# Minibinder design against a Geoglossaceae DUF1857 protein

A phenylalanine, the second of two in a row on a loop, was the landmark of this site on a DUF1857-domain-containing protein from Geoglossaceae. The site also took in a helix and a hydrophobic patch of strands.

Target (possibly one domain of the protein): MLFPFAYTVPINPPSASPMLTKDEVWSGLIKKARRAQDYIPIIDHCEIVSEDKDGLVRDVNIKPGFFMPEGLVREEVKWVEKVRLDYTIKGDSPRSIVNLLSEGGGEGELYLTFIFEFNKDVEPGSQEEADTWALYHAGAKKSVEHTVKIIREKKAQELL

Starting binder, 64 residues: DDEEEYEELLEEIEELIEELEEDDGGDGEDKSIRDFITEFIYPILQLAQDSGLSISDVFPFFLS

Predicted starting complex, target first:
């Protein structure tokens, strides 16, 4: 069955330091699309298969010593400048992930939302379905929180 | 067996953490890997294990 889920993190909550601008967050998201290994420590490198002004195709390679149930992961990324990136993974385990960058009404009021569409063969109404929803919501939270954390760390290192 | 796969993965991760701790002169990459494992990987793996779900259910998040 299809599992659509999402999670949102405020980028500049009152405790945030340094503050991030929309352009800086966007630069971080684009850099993550090109070099995921700089954001996700278990990734060894990304091979850019093709790239144009509106997206890229990449092959993601995991560091030795980490067991992965999937082999080489090819991802198609398409973006709308300073608005969203859409990741598509095809094959036996097809899925999609959107990184949505949005503004509120206040100064520095920015939000990062990840929107996931995962497929899993699960009996509707089962305990496994309920447990899958709980896992997916927890995973989404960790994914978005980690991305914002790394972007802020890179701002502090003047690497955006 | 899913439980056996979890145990093997956790053992590999613990060995990696021990190697990172022995290298006191490591760079920021070592600390970043340790933090990712302890703050992200472990909690999600524990939740999946407690729920009887497959390791394959969690790995997409580790690459997100």
């Amino acid at each position: 069955m299809l599992f659509p889920f999402a999670y949102t993190v405020p980028i500049n909550p009152p405790s945030a330091s340094p503050m991030l601008t929309k352009d800086e967050v966007w630069s971080g998201l684009i850099k993550k699309a090109r070099r995921a290994q700089d954001y996700i420590p278990i990734i060894d490198h990304c091979e850019i298969v093709s790239e144009d002004k509106d997206g890229l195709v990449r092959d993601v390679n995991i560091k030795p010593g980490f067991f992965m149930p999937e082999g080489l992961v090819r991802e198609e990324v398409k973006w709308v400048e300073k608005v969203r990136l859409d990741y598509t993974i095809k094959g036996d385990s097809p899925r999609s992930i959107v990184n949505l960058l949005s503004e509120g009404g206040g100064e520095g009021e920015l939000y990062l939302t990840f929107i996931f569409e995962f497929n899993k063969d699960v009996e509707p109404g089962s305990q496994e379905e309920a447990d899958t929803w709980a896992l997916y919501h927890a995973g989404a939270k960790k994914s978005v929180e980690h991305t914002v954390k790394i972007i802020r760390e890179k701002k502090a290192q003047e690497l955006l | 067996d899913d439980e056996e796969e979890y145990e093997e993965l956790l053992e590999e991760i613990e060995e990696l953490i021990e190697e990172l701790e022995e290298d006191d002169g490591g760079d920021g990459e070592d600390k970043s890997i340790r933090d990712f494992i302890t703050e992200f990987i472990y909690p999600i793996l524990q939740l999946a294990q407690d729920s009887g779900l497959s390791i394959s259910d969690v790995f997409p998040f580790f690459l997100s």

All structures and outcomes here were computed, and none was checked by experiment. Each step made substitutions in the reference, the best binder so far, and was compared with it.

## The aromatic loop and the strand pocket

Step 1 combined E12H and F59Y, and predicted affinity was about the same. Binder H12 settled against target G65 and F66, while Y59 kept the phenylalanine's packing on target F67, M68 and P69 and hydrogen-bonded to the F67 backbone. A salt bridge to target K63 was lost, possibly offsetting these gains. The starting design remained the reference.

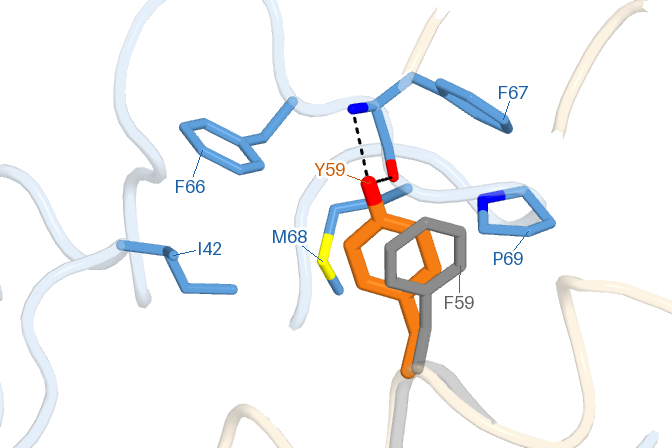
F59Y beside target F67, M68 and P69, with the old side chain gray, the new one orange and target residues blue. Dashes in these pictures mark polar contacts in a single prediction; the description keeps to bonds found in a majority of the models.

With I13V and F62H, step 2 produced a poorer predicted binder and was dropped. Binder V13 reached target F67, and H62 lay on target I42 and M68, which put a polar ring in greasy surroundings. That may have been costly, though binder F59 also lost its contact with target F67.

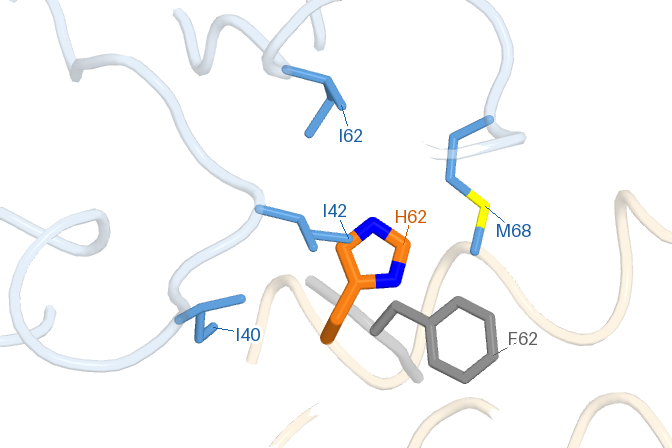
F62H near target I40, I42, I62 and M68.

Step 3 made E29D, I33L, F61Y and F62L; predicted affinity was lower. Binder F61 had filled a pocket between target strand residues F5, F116 and F118 and helix residues Y136, G139 and A140. Tyrosine hydrogen-bonded to the target L135 backbone but lost F5, A140 and a backbone bond to S143, suggesting that its hydroxyl shifted the ring. The shorter binder D29 also gave up the salt bridge to target K63. None of the substitutions was kept.

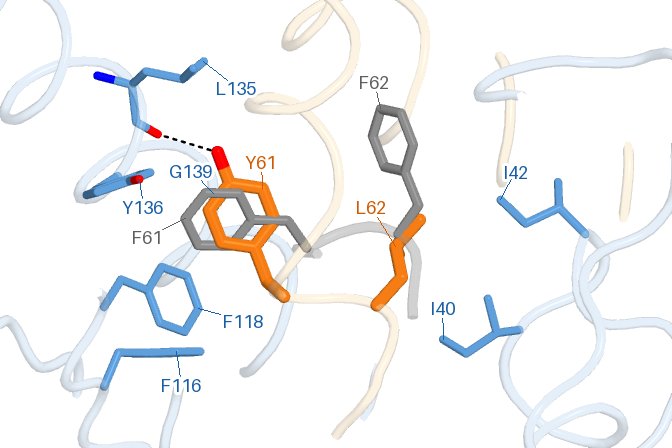
F61Y and F62L among target I40, I42, F116, F118, L135 and Y136.

## Along the target helix

F36I and L53Y, in step 4, gave a poorer predicted binder that was discarded. Binder Y53 added hydrogen bonds to target E128 and T132, but I36 lost the ring's packing on target I40 and I42. The binder shifted as a whole and its E39 lost a backbone bond to target K142, so the new bonds may have come at the expense of the overall fit.

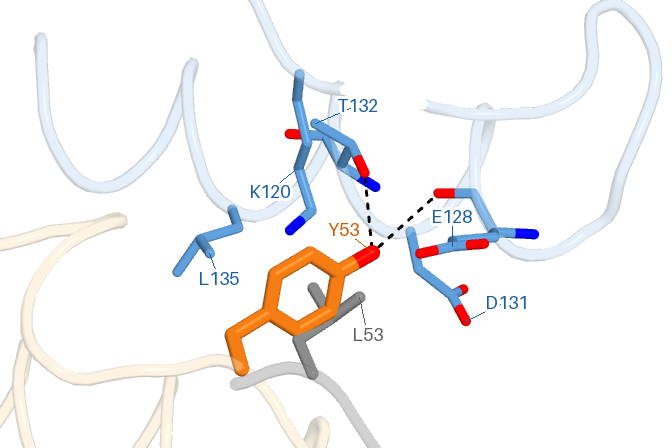
L53Y beside target K120, E128, D131, T132 and L135.

Step 5 introduced I41M and D57N, leaving predicted affinity essentially unchanged and the reference in place. Binder M41 packed on target I42 and F66, and N57 replaced the salt bridge to target K120 with a hydrogen bond. The charge at 57 appeared dispensable, at least alongside the methionine.

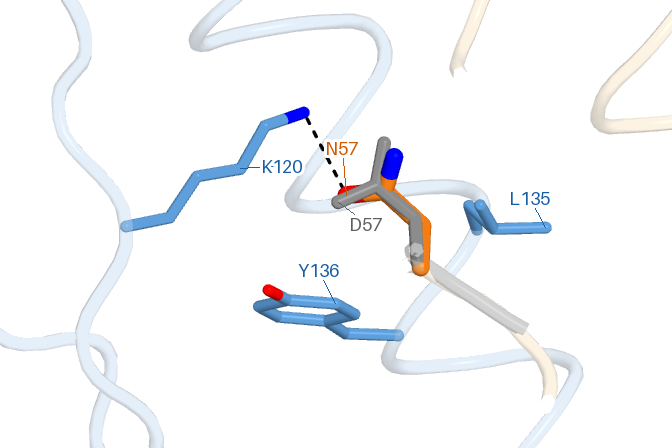
D57N with target K120, L135 and Y136.

After I13V and A48Y in step 6, predicted affinity was much lower, and both were dropped. Binder V13 again touched target F67. The small binder A48 had rested on target L135; tyrosine also reached A134, but binder I44 lost target A138 and binder V58 lost L135. The ring probably wedged the closely packed helices apart.

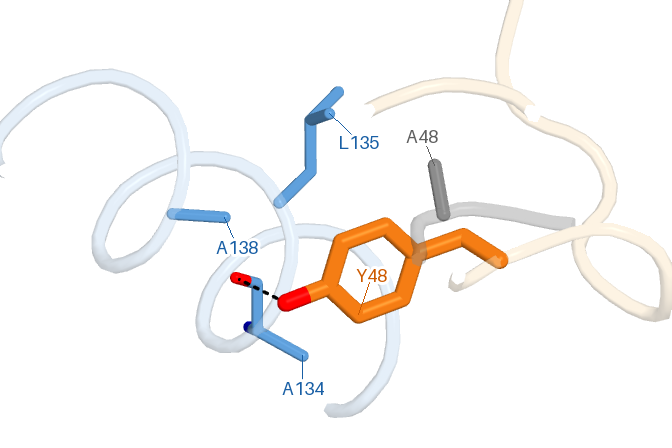
A48Y near target A134, L135 and A138, with the old binder laid onto the new pose.

## The loops and the helix face

Step 7 paired I33L with F59Y and yielded a better predicted binder, which became the reference. Binder L33 kept target P41 and added F66, while Y59 packed on target F67 and M68. The extra hydrophobic contact may have helped, but each substitution had appeared earlier, with other partners, without a gain, so neither could be credited alone.

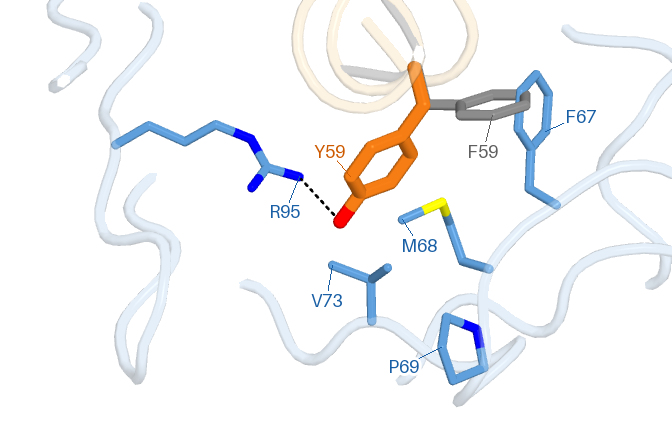
F59Y beside target F67, M68, P69 and V73.

Step 8 made D35E, F40I, I44L and L63T. Predicted affinity was higher, and all were carried into the new reference. The longer binder E35 reached target K149 for a salt bridge, despite the like charge of target E153 nearby. Binder I40 kept target K142 and H146, and L44 added target G139, where the lack of a side chain allows close approach. Binder T63 packed on target I43 and M68. The salt bridge and the repacking were plausible contributors, though they were not tested separately.

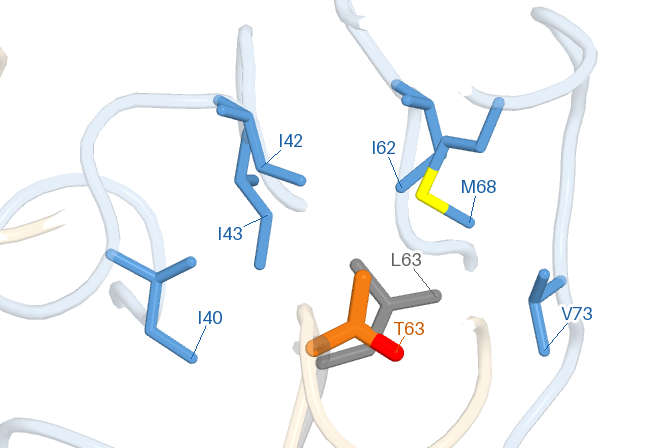
L63T among target I42, I43, I62 and M68.

## The charged rim and the binder's ends

For E39D and S64V in step 9, predicted affinity hardly moved, and neither was adopted. Binder D39 preserved both the salt bridge to target K149 and the backbone bond to K142. At the C-terminus, V64 traded a backbone bond to target K32 for packing on I97, F114, F116 and S143, apparently an even exchange.

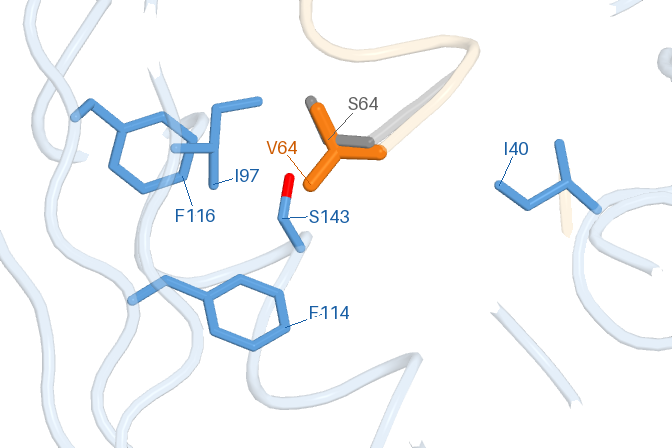
V64, from the S64V substitution, beside target I97, F114, F116 and S143.

Step 10, with E11G and E39D, gave a comparable predicted binder, so the reference stood. Binder position 11 had no steady target contact with either residue, and D39 again paired with target K149. Either acid seemed able to reach this flexible lysine.

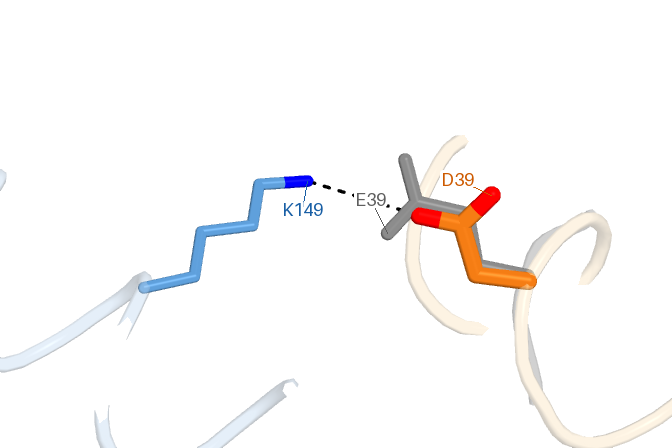
E39D facing target K149.

## The hydrophobic center

Step 11 brought F36W, E39Q, I41V and F61W, with no real change in predicted affinity, and was not kept. Binder W36 added target F67, V41 stayed on F67, and W61 retained the pocket contacts while adding target A140 and S143. Against that, neutral Q39 lost the salt bridge to target K149, and binder A48 and V58 left target L135. The pocket evidently had room for a larger ring.

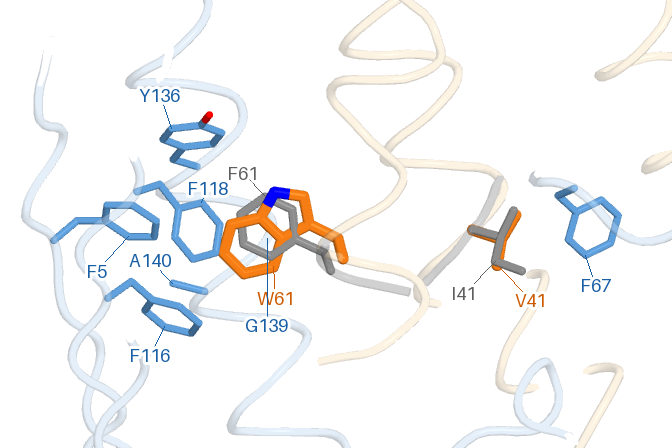
F61W and I41V with target F5, F67, F116, F118 and Y136.

F36W, L47F, Y59F and T63M made step 12 a poorer predicted binder, and the reference was retained. Binder W36 kept the same partners, F47 added target A134, and M63 stretched to target V60, I62 and V73 while leaving M68. Without a hydroxyl, F59 lost the hydrogen bond to the target F67 backbone, and binder S64 lost its bond to target K32. These losses may have outweighed the added packing.

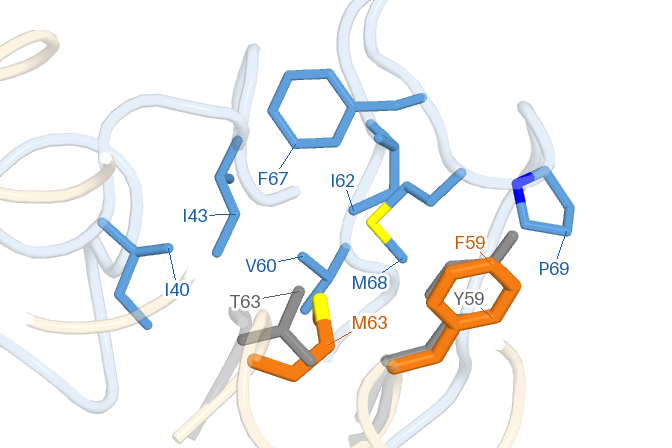
T63M and Y59F near target I43, V60, I62, F67 and M68.

Step 13 tested A48L and Y59G: predicted affinity was far lower, and both were rejected. Binder L48 still touched target L135, but G59 only grazed target M68, giving up P69 and the bond to F67. Glycine removed the ring and may have loosened the binder's third helix. As in step 6, a larger residue at 48 also coincided with binder V58 leaving target L135.

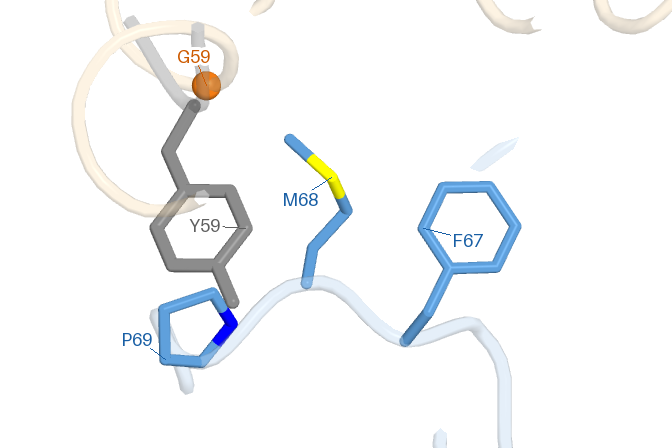
Y59G beside target F67, M68 and P69.

In step 14, F36L and T63V left predicted affinity level and were not carried forward. Binder L36 held target P41 and I42 but lost I40 and H146. V63, similar in shape to threonine, kept target I43 and M68 and added I42, suggesting that the hydroxyl was not essential.

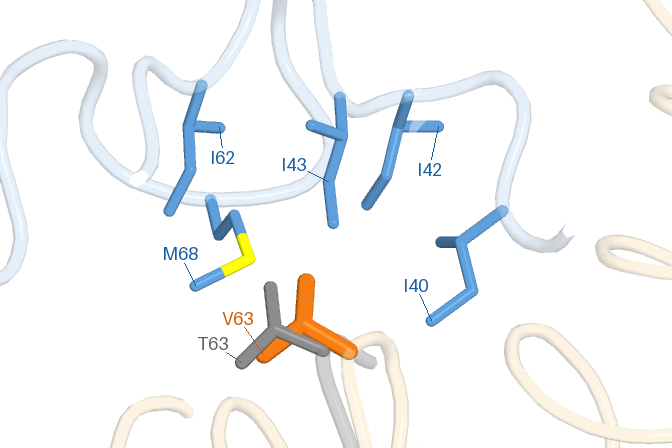
T63V among target I42, I43 and M68.

Step 15 combined L33M, L47Y, Y59P and F61V into a much poorer predicted binder, which was set aside. Binder M33 exchanged target F66 for I42, and Y47 added target A134. P59 retained only target M68 and V61 only target G139. Emptying the pocket and stripping the ring from the loop were the likeliest causes.

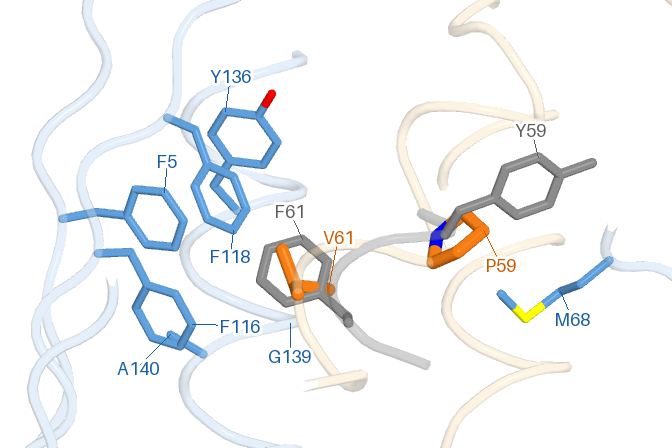
F61V and Y59P with target F5, M68, F116, F118 and G139.

With I40Q, P43Y, Y59I and F61V in step 16, predicted affinity was again far lower, and the reference stayed. The binder could not be placed reliably, so there were no new contacts to explain the result. In the reference, binder I40 and P43 had packed on target K142, Y59 on the loop and F61 in the pocket. The loss of both rings echoed step 15.

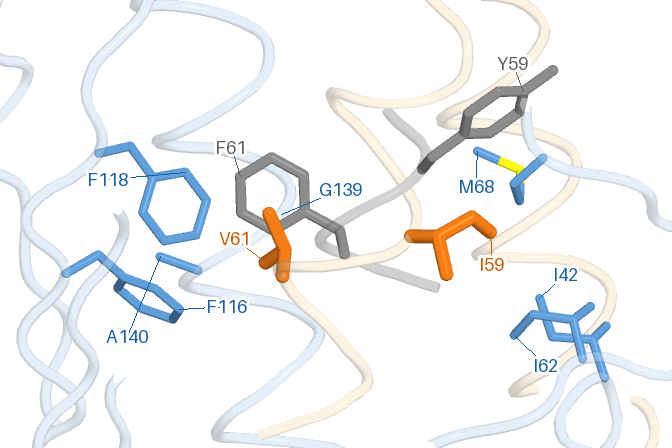
F61V and Y59I with target I42, M68, F116, F118 and G139.

## The resulting design and what the target favors

The best design came from step 8 and carried I33L, D35E, F40I, I44L, F59Y and L63T. It was a better predicted binder than the start, with a confidently modelled interface.

Final binder: DDEEEYEELLEEIEELIEELEEDDGGDGEDKSLREFITEIIYPLLQLAQDSGLSISDVYPFFTS

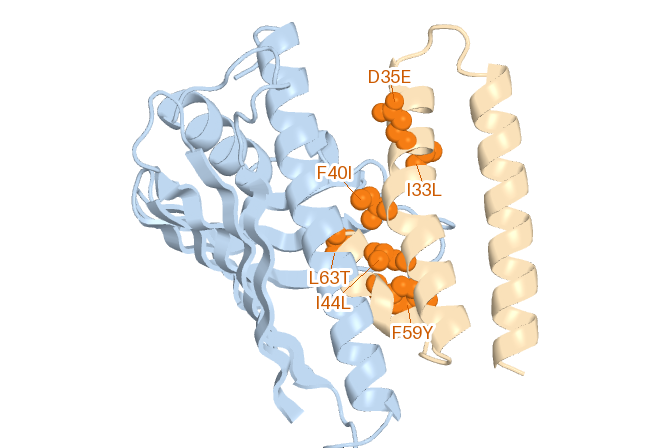
The final complex, with the target pale blue, the binder pale orange and the side chains that differ from the start as orange spheres.

The predictions favored two aromatic anchors on the binder's third helix. Position 61 suited phenylalanine, or tryptophan in the combination tried, in the pocket formed by target F5, F116, F118, Y136 and G139. Position 59 suited a ring against target M68 and P69, with tyrosine able to bond to the F67 backbone.

On the second helix, the predictions favored hydrophobic residues at binder 33 and 36 against target P41 and its neighbors, and aliphatic ones at 40 and 44 along the target helix. Acids at binder 35 and 39 complemented target K149. In the tail, threonine or valine at 63 fitted against target I43 and M68.

Predicted affinity was lowest in designs that removed the ring at binder 59 or 61 or enlarged A48 opposite target L135. Tyrosine at 53 or 61, histidine at 62 and larger rings at 47 also appeared only in poorer predicted binders. All of these came with other substitutions, so the case for avoiding each one remained an inference.